Biochemist: The target is a ClbS/DfsB family four-helix bundle protein from a Chloroflexia bacterium: MSDTPDQPRDKADLLARIDAAHAELDAAIIGIPADQLGSLRDAEGWSVADHLAHLTAWERSMLALFSGRPRHEGLGIDRETYEAGDINAINAAVRATSAGQSADAVIAAFERTHADLMARVTTMSDDDLRQPYAHFLPDEPGSGFGNDSGDPILWRLCGNTADHFAEHCADLLAMRPA

The starting design is a 76-residue minibinder: MRLSAYQKQELRASALFLRYYRRFRRLARRLREEGEEELARAAEERADAYMRLIIADFAGDWSLDEFLELLRRFRR

Co-folded model of the target and the binder:
Amino acid sequence: MSDTPDQPRDKADLLARIDAAHAELDAAIIGIPADQLGSLRDAEGWSVADHLAHLTAWERSMLALFSGRPRHEGLGIDRETYEAGDINAINAAVRATSAGQSADAVIAAFERTHADLMARVTTMSDDDLRQPYAHFLPDEPGSGFGNDSGDPILWRLCGNTADHFAEHCADLLAMRPA
Amino acid sequence: MRLSAYQKQELRASALFLRYYRRFRRLARRLREEGEEELARAAEERADAYMRLIIADFAGDWSLDEFLELLRRFRR
């Protein structure tokens, strides 16, 4: 495979991918009865609301990054859990933060957070988005890809938005009644 | 009039919600043309939810004068 066809080339390409992935995610939701958004569960025990709360937390982690704050603050989890680097433990801790919220509240929070992130990205230039992770969070220890690679933050942002929406959209489509 | 940084962010969010509102109105029309009445109704309800988000921002965070300025900006 070539070196870049799966990564956004610039801000305009990223925003187009995000918009398309968000549209598909929203369309998957309308196919699920409204009274089942908090109760219908996939094989891992996640409701639609759980999926959306998960997406919300990872978008908030990007908002934190763009504000120069640690990612764990955006996720709503403690630093030790985040820095241990076990993604399953991180996601379990994230899921716990939304426990007890109604599906309506979770959906509204997702849409509000998404709008906030898009508003923030709209104010950023292509040059801003080409900066590496360390430009935004120089003091956060590197782990996983992107922190010390020199890769543009644009790619990390795409991973936390368009690509992440697409992954969970597939989960939601599998939950819909046949 | 002059908008605060906070108000500019809300304006951008509302513009996104308006775009999503229009997206779902178009989807609903397409679904009806395809005979998918139940899904069309669900798409319309989704569009209405975006409109309610816009209205809630107005009711909670904007004076009438600020709302009228918002409308003038969208007309340009």

Where is the site?

Structural biologist: On the target's helices, spanning Asp19 to Gly31 and Ile107 to Thr123. Every structure and binding outcome here is computed, not measured. The starting binder has no reliable placement, so its contacts are unknown.

Biochemist: Is predicted binding preserved, improved or reduced by mutating Tyr20 to Asp, in the binder's first helix?

Structural biologist: Reduced. Neither version docks convincingly, so contacts offer no explanation.

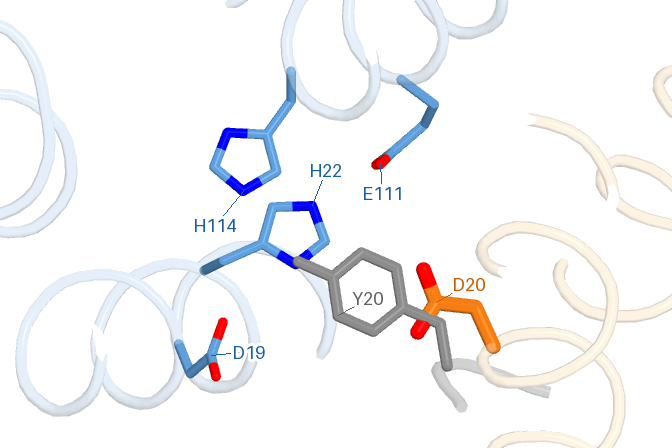
Tyr20 to Asp near target Asp19, His22, Glu111 and His114, with the old side chain gray, the new one orange and target residues blue. Dashes in these pictures mark polar contacts in a single prediction; some don't hold up in repeat predictions, and the text doesn't count them.

Biochemist: Does Phe17 to Tyr, in the same helix, hurt?

Structural biologist: Yes, predicted binding falls, and the placement stays uncertain.

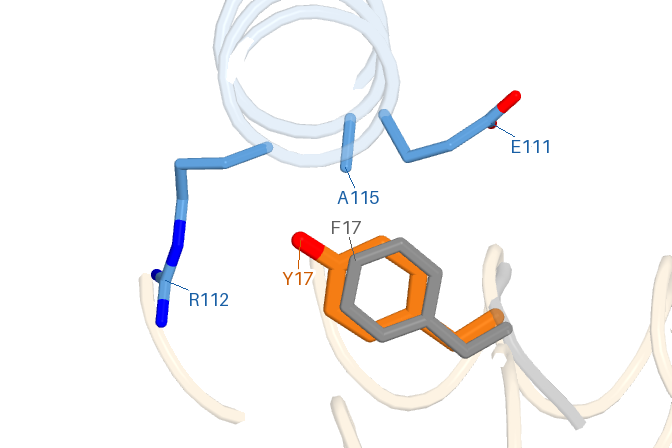
Phe17 to Tyr, with target Glu111, Arg112 and Ala115.

Biochemist: What happens with Arg23 to Lys, a turn beyond Tyr20?

Structural biologist: Expected binding decreases although the charge is kept. There is no dependable pose to interpret.

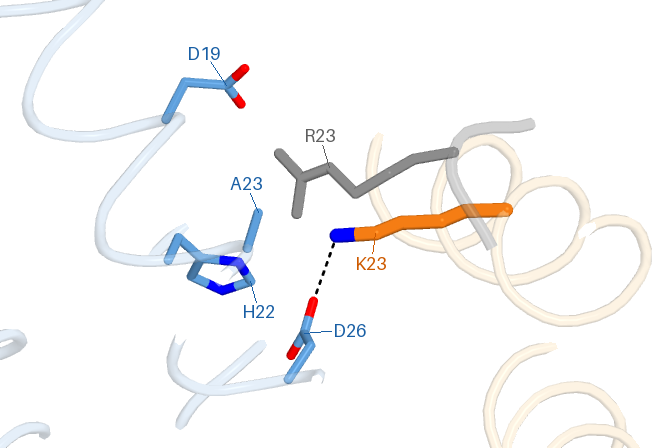
Arg23 to Lys, with target Asp19, His22, Ala23 and Asp26.

Biochemist: Do Leu27 to Ser in the first helix and Arg46 to Ser in the second together tighten or loosen the modelled complex?

Structural biologist: They loosen it. Docking remains unresolved, and their effects can't be separated.

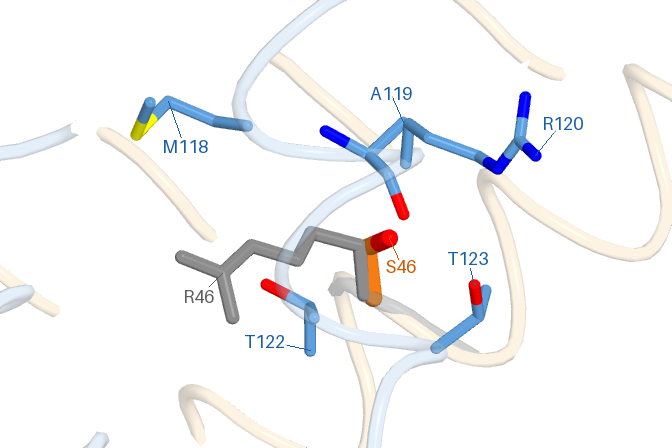
Arg46 to Ser, with target Met118, Ala119, Arg120, Thr122 and Thr123, the old binder overlaid on the new pose.

Biochemist: How does predicted binding respond to Arg23 to Gln?

Structural biologist: It is reduced, again without a trustworthy pose. Neither a different positive group nor a neutral amide matches arginine.

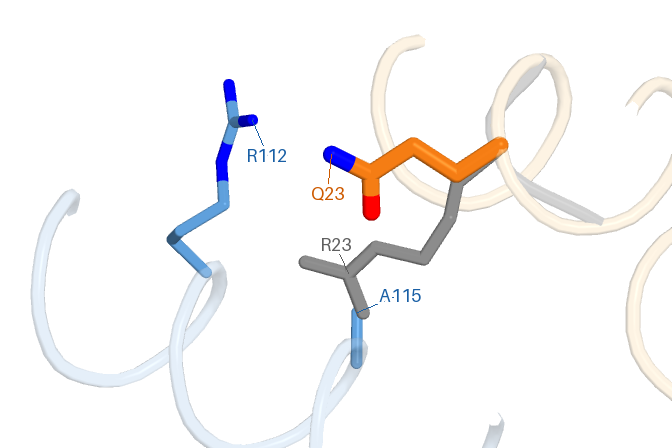
Arg23 to Gln, with target Arg112 and Ala115, the old binder overlaid on the new pose.

Biochemist: Does Leu27 to Asp hurt?

Structural biologist: Yes, in the prediction. Aspartate is less suited to helices than leucine, but without a settled pose the cause is unclear.

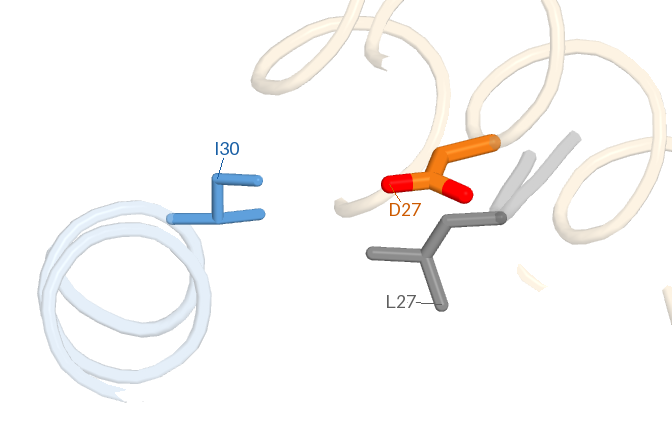
Leu27 to Asp, with target Ile30.

Biochemist: Suppose Leu16, also in the first helix, goes to Met.

Structural biologist: Computed binding decreases. Nothing docks reliably, so the starting design is still the parent.

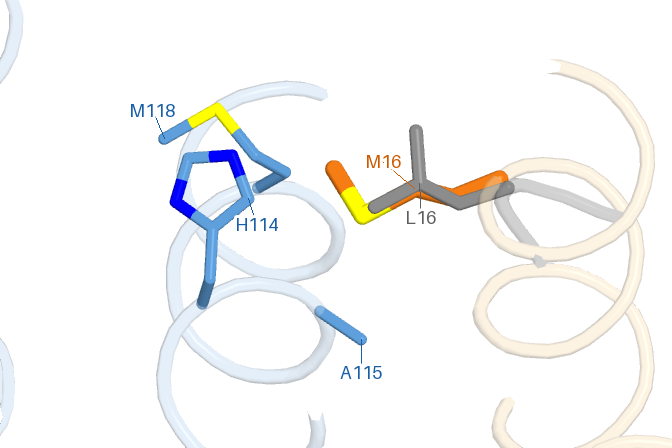
Leu16 to Met, with target His114, Ala115 and Met118.

Biochemist: Does Arg19 to Lys, on that helix, tighten or loosen the modelled complex?

Structural biologist: It tightens it, and a credible pose appears. Binder Lys19 forms a salt bridge with target Asp19. Arginine carries the same charge, so perhaps lysine's smaller tip fits better. This variant becomes the parent.

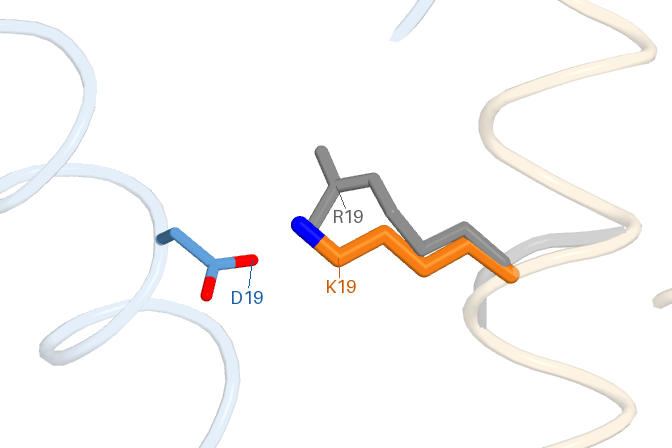
Arg19 to Lys, with target Asp19.

Biochemist: Binder Phe17 now rests against target Glu111, Arg112 and Ala115. What follows from Phe17 to Met, combined with returning the salt-bridging Lys19 to Arg?

Structural biologist: Predicted binding is reduced, and the pose becomes uncertain. Arg19 already fared worse than lysine, so methionine can't be judged separately.

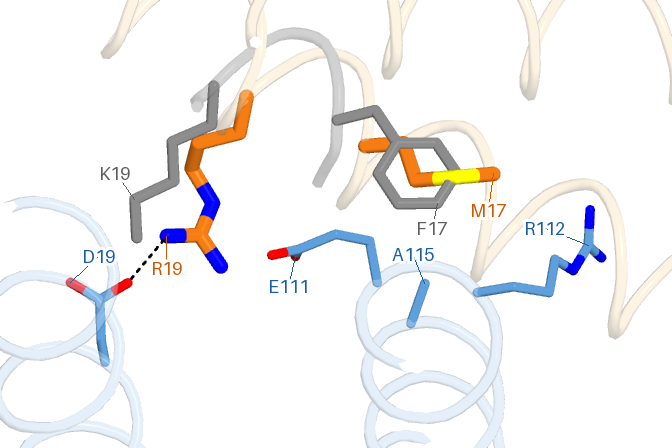
Phe17 to Met and Lys19 to Arg, with target Asp19, Glu111, Arg112 and Ala115.

Biochemist: Keeping Lys19, does Phe17 to Tyr hurt at that same patch?

Structural biologist: Yes, predicted binding drops sharply and no reliable pose remains. The added hydroxyl may be awkward to accommodate in this parent.

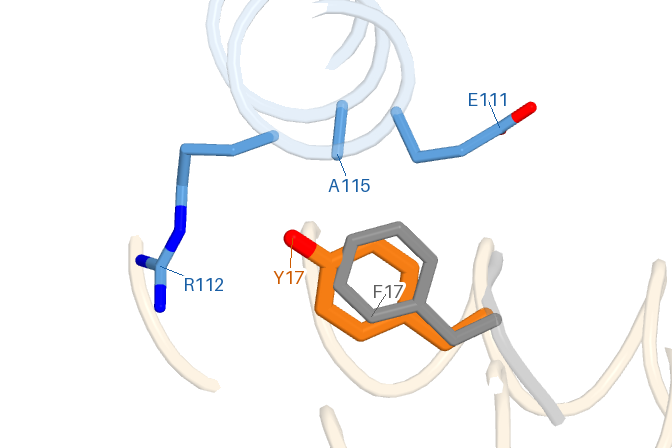
Phe17 to Tyr, with target Glu111, Arg112 and Ala115.

Biochemist: Binder Arg12, in the first helix, touches target Ala119. What happens with Arg12 to Phe?

Structural biologist: Expected binding increases. The ring lies against target Met118, Ala119 and Thr122, and binder Gln9 gains a hydrogen bond to target Asp116. Covering more of this largely nonpolar patch plausibly helps at this stage. Phe12 is carried forward.

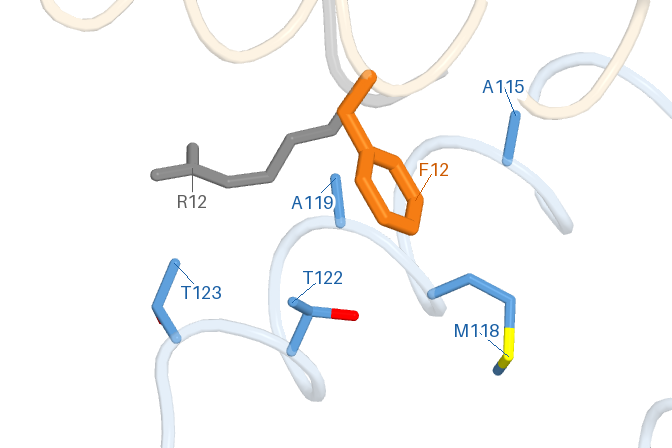
Arg12 to Phe, with target Ala115, Met118, Ala119, Thr122 and Thr123.

Biochemist: Phe17 still meets target Glu111, Arg112 and Ala115. With Phe12 present, does Phe17 to Tyr tighten or loosen things?

Structural biologist: It loosens the modelled complex greatly, leaving the placement uncertain. This parent apparently can't absorb the hydroxyl either.

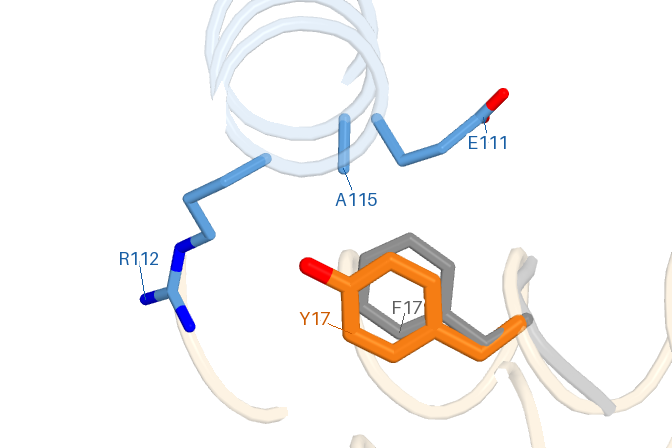
Phe17 to Tyr, with target Glu111, Arg112 and Ala115.

Biochemist: And how does predicted binding fare with Phe17 to Pro?

Structural biologist: It is much reduced, with no convincing pose. Proline removes the aromatic surface and lacks the backbone hydrogen a helix needs, so it probably disturbs both packing and shape.

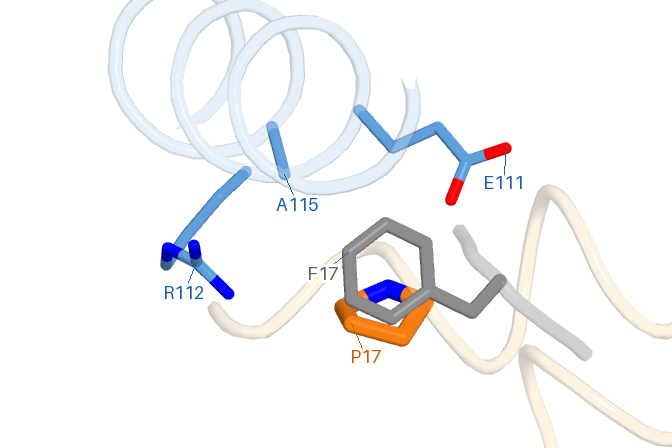
Phe17 to Pro, with target Glu111, Arg112 and Ala115.

Biochemist: Binder Tyr20 leans on target His22 and hydrogen-bonds to His114. Does Tyr20 to Asp hurt in this parent?

Structural biologist: Yes, the predicted loss is large, and the binder no longer docks reliably. Aspartate is probably too short to serve both histidines, and it brings negative charge toward an acidic neighborhood.

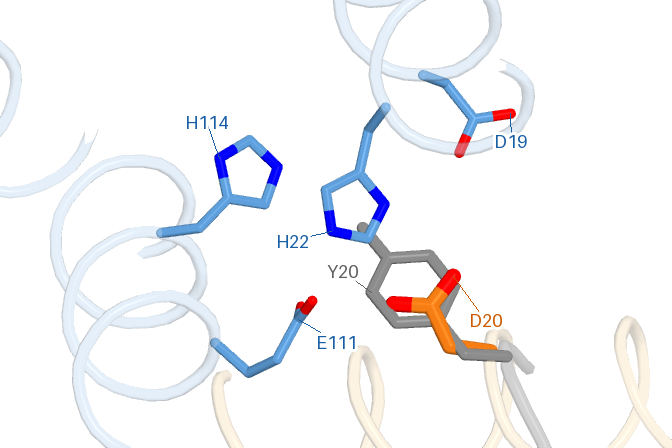
Tyr20 to Asp, with target Asp19, His22, Glu111 and His114.

Biochemist: Binder Leu16 contacts target Ala115 and Met118, while Ala56, in the second helix, has no consistent partner. What happens with Leu16 to Phe plus Ala56 to Glu?

Structural biologist: Computed binding increases, giving a new parent. Phe16 keeps both contacts and adds target Ala119, while Glu56 only grazes target Arg112. Binder Gln9 now hydrogen-bonds to the backbone of target Asp116 and Arg120. Binder Phe12 trades target Met118 for Thr123, and Phe24 leaves target Ala27. Fuller packing or charge attraction could be responsible, but neither mutation is isolated.

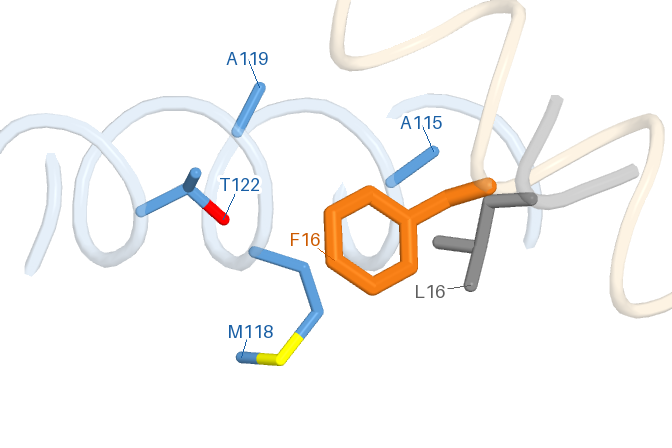
Leu16 to Phe, with target Ala115, Met118, Ala119 and Thr122.

Biochemist: Binder Phe24, in the first helix, sits against target Asp26. Does Phe24 to Met tighten or loosen the modelled complex?

Structural biologist: It tightens it. Met24 keeps that contact. In the second helix, Arg46 gains packing against target Asp26 and Ile29, and Tyr50 against Asp26, though Leu53 leaves target Glu111. The slimmer, flexible side chain may let that helix settle closer. Met24 stays.

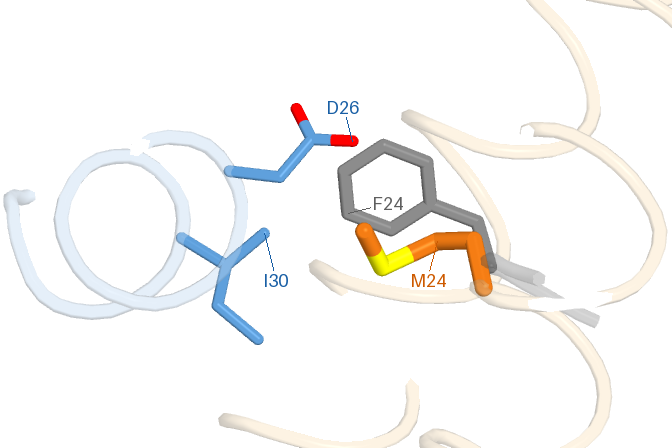
Phe24 to Met, with target Asp26 and Ile30.

Biochemist: In this parent, Phe17 again touches target Glu111, Arg112 and Ala115. Is predicted binding preserved, improved or reduced by Phe17 to Tyr?

Structural biologist: Roughly preserved. Tyr17 keeps Arg112 and Ala115 but loses Glu111. Target Arg112 gains a salt bridge with binder Glu56 and packing from Leu53, while binder Arg46 stops packing against target Asp26. A better-supported interface may now tolerate the hydroxyl. With no clear gain, the parent keeps Phe17.

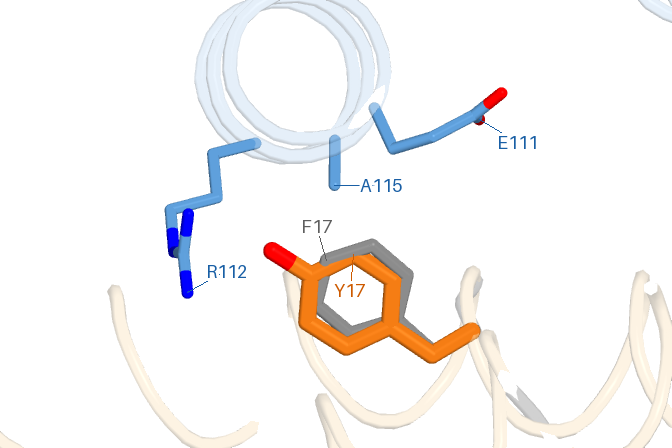
Phe17 to Tyr, with target Glu111, Arg112 and Ala115.

Biochemist: Binder Phe12 covers target Ala119, Thr122 and Thr123. Does Phe12 to Arg hurt?

Structural biologist: No, predicted binding is essentially unchanged. Arginine reaches the same residues, presumably with its long hydrocarbon stem. The ring's earlier advantage seems to depend on its surroundings, perhaps because Phe16 now covers Met118. The parent is retained.

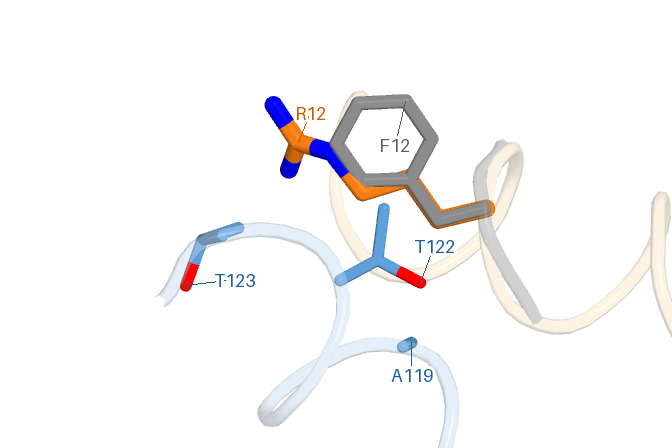
Phe12 to Arg, with target Ala119, Thr122 and Thr123.

Biochemist: Which design is best overall?

Structural biologist: The one combining Arg12 to Phe, Leu16 to Phe, Arg19 to Lys, Phe24 to Met and Ala56 to Glu. Its predicted binding is far better than the start's, and its modelled interface is confident. Its sequence is: MRLSAYQKQELFASAFFLKYYRRMRRLARRLREEGEEELARAAEERADAYMRLIIEDFAGDWSLDEFLELLRRFRR

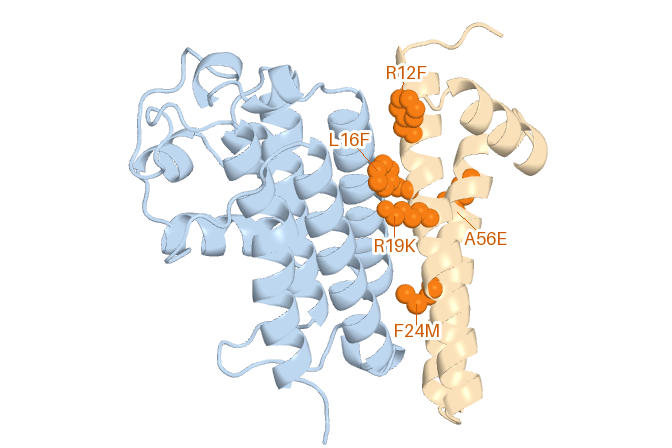
The final complex, with the target pale blue, the binder pale orange and side chains that differ from the start as orange spheres.

Biochemist: So what does this target want from a binder?

Structural biologist: The predictions favor a first helix with nonpolar packing at one end and positive charge at the other. Binder Phe12, Ala13, Phe16 and Phe17 cover the patch around target Ala115, Met118 and Ala119, with Gln9 hydrogen-bonding to the Asp116 backbone. Tyr20 engages target His22 and His114. Lys19 pairs with target Asp19, and Arg23 with both Asp19 and Asp26, beside a flexible Met24.

The second helix adds polar support, though these contacts are not tested individually. Binder Arg46 forms salt bridges with target Asp26 and Glu111, Tyr50 hydrogen-bonds to both, and Asp57 pairs with target Arg112. Ala42 and Arg46 also rest on target Ile30.

The predictions argue against proline at binder position 17, aspartate at 20 or 27, and lysine or glutamine at 23, although positions 23 and 27 are only tested without a reliable pose. Like charges are not interchangeable, since position 19 prefers lysine and 23 arginine. Tyr17 and Arg12 match phenylalanine only in the most developed interface, so phenylalanine is the safer predicted choice at both.